# Side-chain replacements in an antibody Fv against a bacterial MarR-type protein

The surface that the antibody covers on its target, a bacterial protein with a MarR-type helix-turn-helix domain, is built from helices, short stretches of strand and the loops beside them. It is rich in arginine and lysine, with acidic residues and small nonpolar patches among them.

Target sequence: MPKPHKPVSPLEAHLGYWLRYVSNQVSHAFGQKLAARDVTVAEWVVMREAYDSDAVVPSALADRLGMTRGAISKLADRLIAKGLLIRKSGGSDRRFQTLALTGEGRALVPRLSVLADRNDEEFFGHLTPALRATIEAEMKTIVQRHGLKAVPVD

Starting Fv: VH: QVQLVQSGAEVKKPGSSVKVSCKASGGTFSTLDLHWVRQAPGQGLEWMGGIYPDIDEADYNQRFKGRVTITADESTSTAYMELSSLRSEDTAVYYCARLRFILLDGQLSEYWGQGTLVTVSS VL: DIVMTQTPLSLSVTPGQPASISCRSSQSFDADISKYNLHWYLQKPGQSPQLLIYFGSNRASGVPDRFSGSGSGTDFTLKISRVEAEDVGVYYCMQRSEDSYTFGQGTKLEIK

Structure prediction before any mutation:
């Protein structure tokens, strides 16, 4: 006689399943839009944050984005190799280096922002302002409750 | 390889308009940053403006604001520059160009059209 | 508005001799960034302009190593170590800003 299997919650019973699925699809769709413009989603995030300042400290950028310093360094190296970003020296101490967009990088950010806005509208444009605000508030609450600092970007 | 082929020379009267075309081939048109640069006889290069076809956005040189319109048609892979209220000073060769300074595997992607002579005379 | 000033505007050189062209921007960027916005073009007689130097000092594909670019801040220089007959034409510097390009007036190079 075969033994009955223990009941196990289906994957779809957990909000984590839906959050991961939506997040993956949003990022994938945005990556497809960005591919023709020669940047990745992760590179876009660094460029967008560098747009607001003439000099960005890598450790502060890592903290703001919830990324490791190593991840920021790898993304910065890739953007530098493309001619979109530079490191500015703070003397002989590497910890005082700052990041800045080149003229080509700074020109690119507003153009990529149009693609980001289109992608957001494609996935979330059906939400009422009230539902959008509620979803945003709950996601921020989870971030605060758990003290989330580092987000894998791979 | 991207190629940019422009429309032929034109002769126009003062006060009229001209529309120069630039047909792109050998690339994905929607991602070609296409710019217009003119050169009056015996004079230097002057940037007029540019367009990003996939987002339908254009930037213009302030000197031409209100007289120049840059557009793109993805279905024909063609960009256009229209200059209105022509004056004799607008006699020039008009170039379209892909001006993009992003390194991909150590390479740039820059291309120029052959130029279009526009002569404005009464 | 940004103005790019080239000197000299005309240059006559004996073949085999060096040539130097200066470009000055009316607006300064950070010295570390400025060269990444600065490019040089050559327009040979009867031809469209062609990229010669990008990011202040990098030679474009197919450009001989006798061409070099240098400078930072507001002041940039193009040098030709030994001028050849094929180098005849008009040289332009060009500066990229966020939403525009500005060319210098051009420097006409001729052979004596």
């Amino acid at each position: 006689m075969p033994k009955p299997h223990k009941p196990v919650s289906p994957l779809e019973a957990h909000l984590g399943y839906w959050l991961r699925y939506v997040s993956n699809q949003v990022s994938h769709a945005f990556g497809q839009k960005l591919a023709a413009r020669d940047v990745t989603v992760a590179e876009w995030v660094v460029m967008r944050e560098a747009y607001d300042s003439d000099a960005v400290v890598p450790s502060a950028l890592a903290d703001r984005l919830g990324m490791t310093r190593g991840a920021i360094s790898k993304l910065a190296d890739r953007l530098i190799a493309k001619g979109l970003l530079i490191r500015k020296s703070g003397g002989s101490d590497r910890r005082f280096q700052t990041l800045a967009l080149t003229g080509e990088g700074r020109a690119l950010v507003p153009r990529l922002s149009v693609l980001a806005d289109r992608n957001d509208e494609e996935f979330f444009g059906h939400l009422t302002p009230a539902l959008r605000a509620t979803i945003e508030a709950e996601m921020k609450t989870i971030v605060q409750r758990h003290g989330l600092k580092a987000v894998p970007v791979d | 390889q991207v190629q940019l082929v422009q429309s032929g020379a034109e002769v126009k009267k003062p006060g009229s308009s001209v529309k120069v075309s630039c047909k792109a081939s050998g690339g994905t048109f929607s991602t070609l940053d296409l710019h217009w640069v003119r050169q009056a006889p015996g004079q230097g290069l002057e940037w007029m403006g540019g367009i990003y076809p996939d987002i339908d956005e254009a930037d213009y040189n302030q000197r031409f604001k209100g007289r120049v319109t840059i557009t793109a048609d993805e279905s024909t892979s063609t960009a256009y520059m229209e200059l209105s209220s022509l004056r004799s000073e607008d006699t020039a060769v008009y170039y379209c160009a892909r001006l993009r300074f992003i390194l991909l595997d150590g390479q740039l992607s820059e291309y120029w059209g052959q130029g279009t002579l526009v002569t404005v005379s009464s | 508005d940004i103005v790019m000033t080239q000197t000299p505007l005309s240059l006559s050189v004996t073949p085999g001799q060096p040539a130097s062209i200066s470009c000055r921007s009316s607006q300064s960027f950070d010295a570390d960034i400025s060269k990444y916005n600065l490019h040089w073009y050559l327009q040979k007689p009867g031809q469209s302009p062609q990229l010669l130097i990008y990011f202040g000092s990098n030679r474009a594909s197919g450009v001989p190593d006798r061409f070099s670019g240098s400078g930072s801040g507001t002041d940039f220089t193009l040098k030709i170590s030994r001028v050849e007959a094929e180098d005849v034409g008009v040289y332009y510097c060009m500066q990229r800003s966020e939403d525009s390009y500005t060319f210098g007036q051009g420097t006409k190079l001729e052979i004596k």

Residues are numbered sequentially along each chain, not by an antibody scheme. All structures and effects on binding described here are computed rather than measured.

In the starting model, heavy-chain CDR-H1 and CDR-H2 bring acidic side chains to target R37 and R111, while CDR-H3 lies against target D38, K82, L84 and E104. Light-chain CDR-L1 covers the strand bearing target I86 and K88, and CDR-L3 reaches target Y51, E104 and R106. Each mutant is made from the current lead, initially this Fv, and compared with it.

## 1. Heavy-chain position 102

Introducing I to K at heavy-chain position 102 sharply lowers the predicted affinity for the target. The isoleucine, in CDR-H3, rests against target L84, whereas the mutant cannot be placed reliably on the target. A likely reason is that lysine carries a charge into a nonpolar contact, where shedding water is costly. The starting Fv remains the current lead.

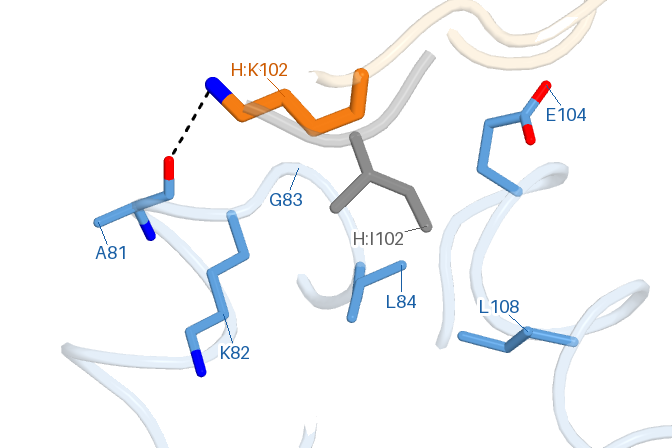
I to K at heavy-chain position 102, with the old side chain in gray, the new one in orange, and target residues including K82, L84 and E104 in blue. Dashes in these pictures mark polar contacts in a single prediction; a bond that most other predictions lack is treated as absent in the text.

## 2. Light-chain position 98

Once E to L at light-chain position 98 is introduced, the modelled interaction weakens greatly. The CDR-L3 glutamate hydrogen-bonds to target Y51 and lies against both Y51 and R106. No dependable complex emerges for the mutant, but a leucine side chain cannot accept that bond or complement the nearby arginine, which may explain the loss. The glutamate stays.

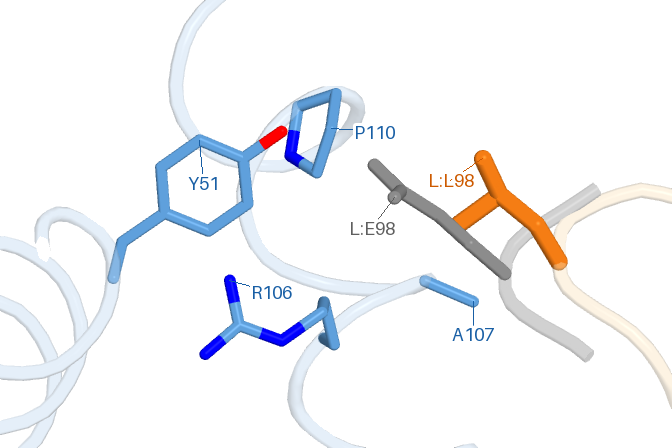
E to L at light-chain position 98, beside target Y51 and R106.

## 3. Heavy-chain positions 31 and 103

When T to S at heavy-chain position 31 and L to H at heavy-chain position 103 are introduced, the predicted complex is much weaker. In the current lead, T31 touches target A36, while L103 leans on target K82 and shares a backbone hydrogen bond with it. The mutant's binding geometry is uncertain. Both replacements reduce nonpolar character, so either could loosen the fit, and neither is kept.

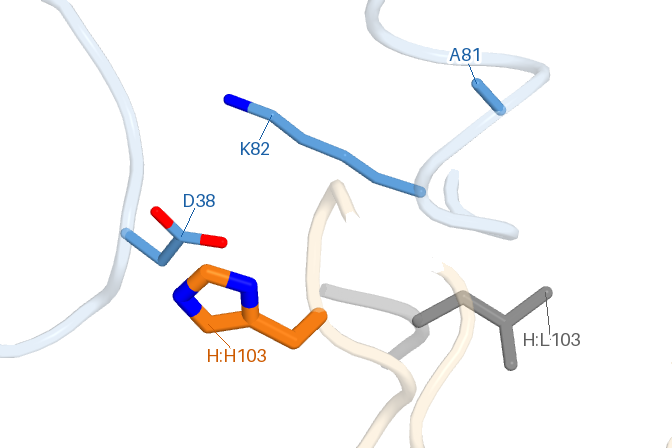
L to H at heavy-chain position 103, with target D38, A81 and K82.

## 4. Heavy-chain position 55

Introducing I to V at heavy-chain position 55 raises the predicted affinity. Valine, still branched but one carbon smaller, meets the same target residues from CDR-H2: R111, V114 and L115. Elsewhere, heavy-chain T31 gains contact with target R37 and light-chain Y101 forms a hydrogen bond to target E104, while light-chain Y36 loses touch with target T102. The smaller side chain may let the Fv settle differently, although the local contacts do not explain the gain. This mutant becomes the current lead.

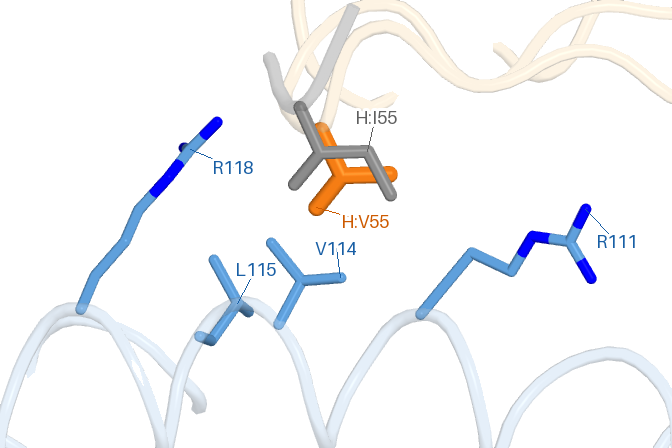
I to V at heavy-chain position 55, against target R111, V114 and L115.

## 5. Heavy-chain position 30 and light-chain position 101

Once S to Y at heavy-chain position 30 and Y to V at light-chain position 101 are introduced, the computed interaction weakens severely. Heavy-chain S30 only grazes target R37, and light-chain Y101 hydrogen-bonds to target E104. The new tyrosine may crowd the interface edge, and valine has no hydroxyl to offer, but without a trustworthy model these remain possibilities. The pair is set aside.

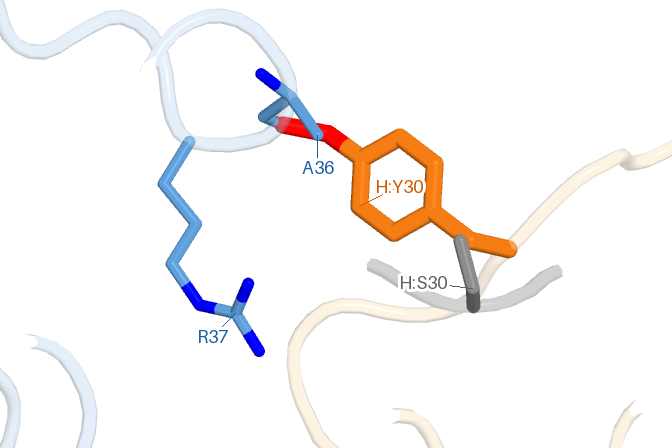
S to Y at heavy-chain position 30, near target A36 and R37.

## 6. Heavy-chain position 104 and light-chain position 37

When L to G at heavy-chain position 104 and N to P at light-chain position 37 are introduced, the complex is expected to be far weaker. The leucine sits against target D38, and the asparagine hydrogen-bonds to the backbone of target G103. The mutant finds no well-defined orientation. Glycine removes a side chain and adds flexibility, while proline lacks a hydrogen-bond donor and restricts the backbone, so either loop could be disturbed. The current lead is unchanged.

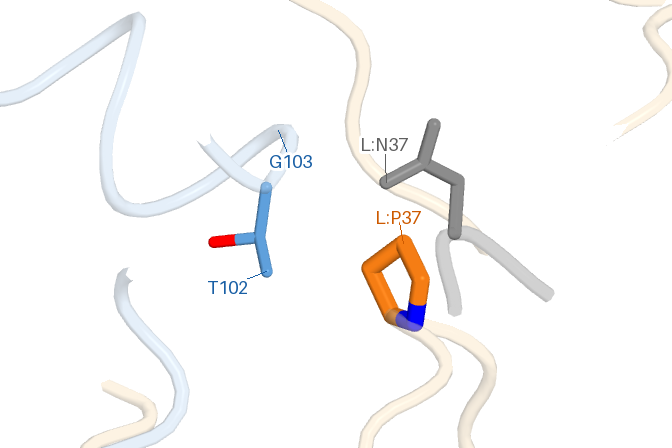
N to P at light-chain position 37, next to target T102 and G103.

## 7. Heavy-chain positions 54 and 102

Introducing D to L at position 54 and I to F at position 102 into the heavy chain greatly lowers the predicted affinity. Heavy-chain D54 forms a salt bridge with target R37 and a backbone hydrogen bond to target R118, and heavy-chain I102 contacts target L84. The new contacts cannot be assigned with confidence. Leucine gives up the charge pairing, and phenylalanine may be too bulky, but their effects are not separable. Neither is carried forward.

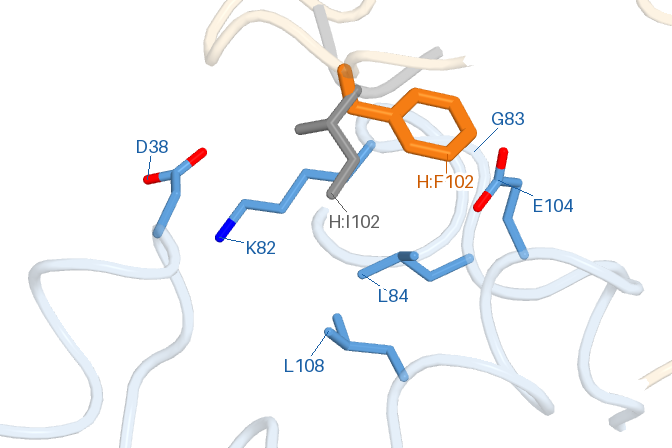
I to F at heavy-chain position 102, superimposed on the current lead's pose, among target D38, L84, E104 and L108.

## 8. Light-chain positions 30 and 33

Once D to G at position 30 and I to F at position 33 enter the light chain, the modelled interaction weakens markedly. In CDR-L1, D30 makes a salt bridge with target K88, and I33 nestles among target I86, K88 and A100. The mutant has no credible placement, perhaps because the charge is gone or because a rigid ring fits poorly there. Both replacements are dropped.

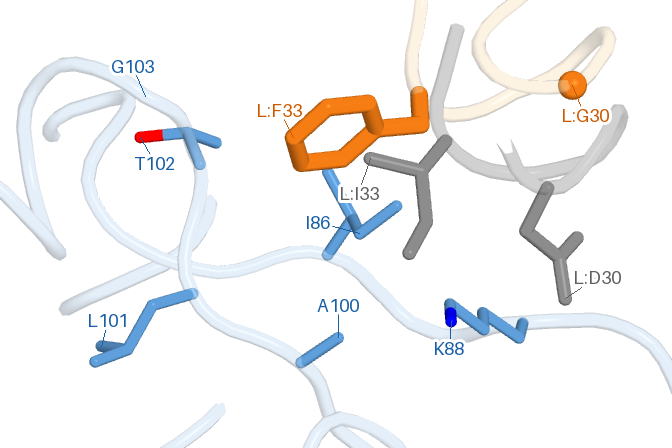
D to G at light-chain position 30 and I to F at light-chain position 33, with target I86, K88 and A100.

## 9. Light-chain position 33

When I to T at light-chain position 33 is introduced alone, the predicted complex is much weaker. Its structure is too uncertain to show what becomes of the contacts with target I86, K88 and A100. Threonine is branched like isoleucine but smaller and more polar, which suggests that this patch needs sufficient hydrocarbon to cover it. The isoleucine is retained.

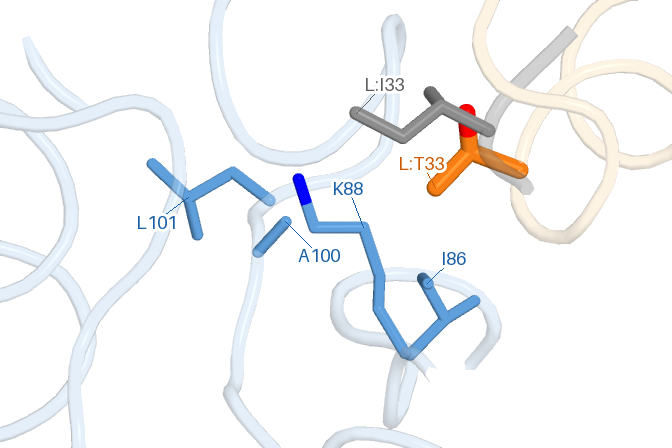
I to T at light-chain position 33, facing target I86, K88 and A100.

## 10. Heavy-chain position 104 and light-chain position 101

Introducing L to R at heavy-chain position 104 and Y to G at light-chain position 101 steeply lowers the computed affinity. Arginine keeps the contact with target D38 and adds a salt bridge to it, but glycine loses the hydrogen bond to target E104 and makes no lasting contact. Light-chain Y36 regains target T102. However, heavy-chain T31 parts from target R37, light-chain R96 parts from target G103, and light-chain E98 loses a salt bridge to target R106.

Removing the tyrosine may unsettle CDR-L3, although the arginine could also contribute. The added salt bridge does not rescue the pair, and the current lead stands.

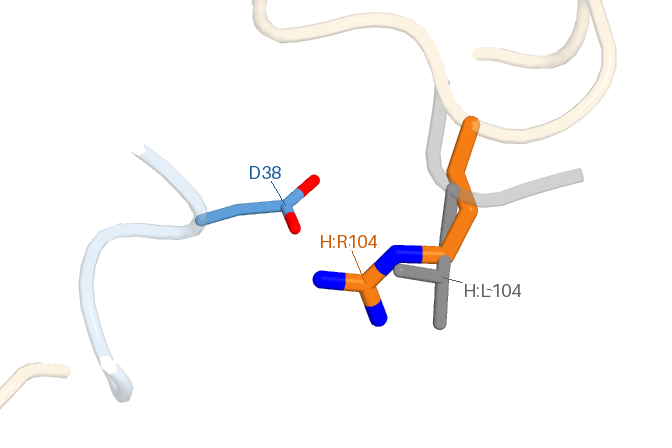
L to R at heavy-chain position 104, beside target D38.

## 11. Heavy-chain positions 52 and 100

Once Y to P at heavy-chain position 52 and R to L at heavy-chain position 100 are introduced, the predicted interaction weakens drastically. The tyrosine lies against target R111, while the arginine sits close to the like charge of target R37. Leucine might relieve that repulsion, yet no reliable complex results. Proline may distort CDR-H2 as well as remove the aromatic contact, or the arginine may matter more than its surroundings suggest. Neither replacement is adopted.

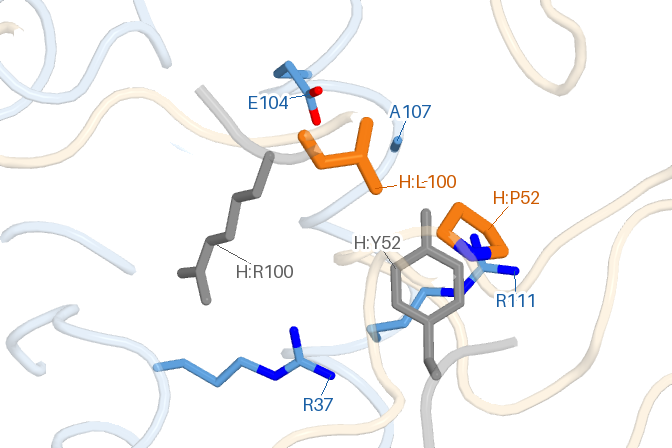
Y to P at heavy-chain position 52 and R to L at heavy-chain position 100, overlaid on the current lead's pose, with target R37, E104 and R111.

## 12. Light-chain positions 36 and 98

When Y to L at light-chain position 36 and E to W at light-chain position 98 are introduced, the modelled complex is far weaker. The tyrosine covers target I86, and the glutamate bonds to target Y51 and pairs with target R106. The mutant's arrangement is unresolved. Losing the glutamate could suffice, as mutant 2 suggests, but losing the ring at position 36 may also cost something. The current lead keeps both residues.

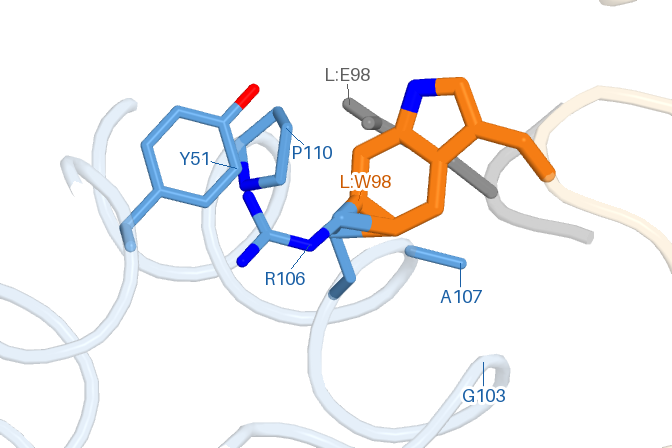
E to W at light-chain position 98, near target Y51, R106 and P110.

## 13. Light-chain positions 32 and 36

Introducing D to E at position 32 and Y to F at position 36 into the light chain raises the predicted affinity. The longer glutamate stays against target K88 and now hydrogen-bonds to both the backbone and side chain of target S89. Phenylalanine preserves the ring on target I86 and also touches target T102. Heavy-chain I102 gains contact with target E104, while light-chain Y101 loses its bond to that residue. Longer reach, a better-seated ring or both may be responsible. This mutant becomes the current lead.

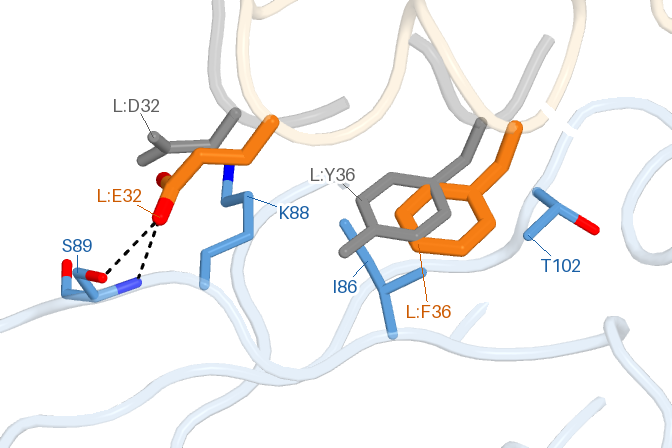
D to E at light-chain position 32 and Y to F at light-chain position 36, with target I86, K88, S89 and T102.

## 14. Heavy-chain positions 53 and 104

Once P to I at heavy-chain position 53 and L to I at heavy-chain position 104 are introduced, the computed interaction strengthens. Position 53 has no persistent target contact before or after, and isoleucine at 104 meets target D38 as leucine does. The contacts therefore leave the gain unexplained, though a change in loop shape is possible. Both replacements are kept.

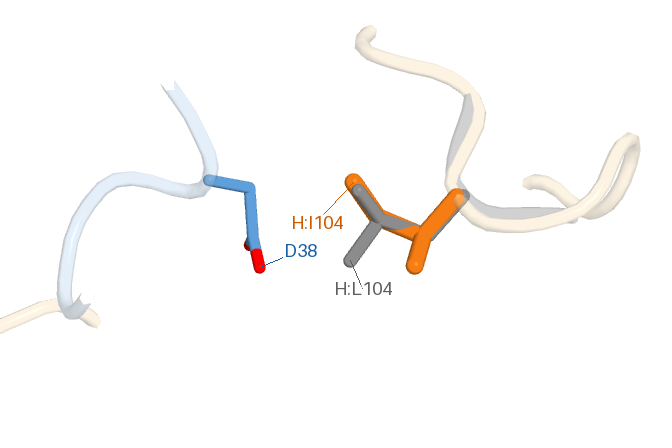
L to I at heavy-chain position 104, against target D38.

## The resulting design and the target's preferences

Mutant 14 is the best design of the series and is predicted to bind far better than the starting Fv. It carries heavy-chain I53, V55 and I104 with light-chain E32 and F36.

Final Fv: VH: QVQLVQSGAEVKKPGSSVKVSCKASGGTFSTLDLHWVRQAPGQGLEWMGGIYIDVDEADYNQRFKGRVTITADESTSTAYMELSSLRSEDTAVYYCARLRFILIDGQLSEYWGQGTLVTVSS VL: DIVMTQTPLSLSVTPGQPASISCRSSQSFDAEISKFNLHWYLQKPGQSPQLLIYFGSNRASGVPDRFSGSGSGTDFTLKISRVEAEDVGVYYCMQRSEDSYTFGQGTKLEIK

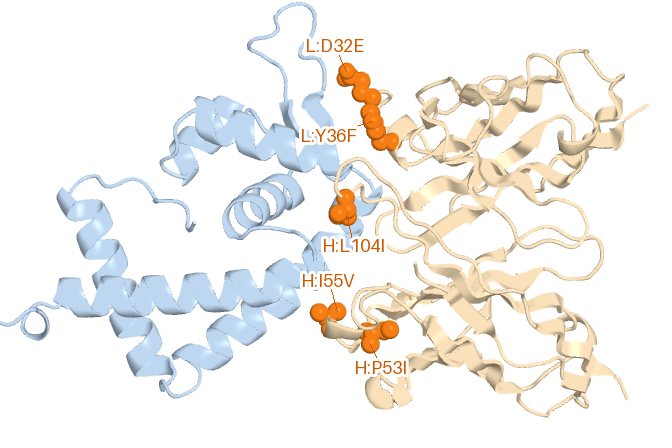
The whole final complex, with the target in pale blue, the Fv in pale orange, and side chains that differ from the start as orange spheres.

The predictions favor acidic side chains facing the target's basic residues. In the final model, heavy-chain D33 and D54 pair with target R37, heavy-chain E57 and D59 with target R111, light-chain D30 with target K88, and light-chain E98 with target R106. Of these, only E98 is tested alone. Target E104 takes a salt bridge from light-chain R96 and, once again, a hydrogen bond from light-chain Y101, while light-chain E32 and N37 bond to the target backbone.

Between these polar contacts, the models prefer branched aliphatic residues: isoleucine at heavy-chain 102 and light-chain 33, valine at heavy-chain 55, and leucine and isoleucine at heavy-chain 103 and 104, respectively. Aromatic rings remain at heavy-chain 52 and light-chain 36. The clearest things to avoid are lysine at heavy-chain 102, a small polar residue at light-chain 33 and a nonpolar one at light-chain 98. Glycine, proline and added aromatic bulk at contact positions also fare poorly, though only in paired replacements. Overall, the predictions favor modest changes of length or shape that preserve the chemistry of each contact.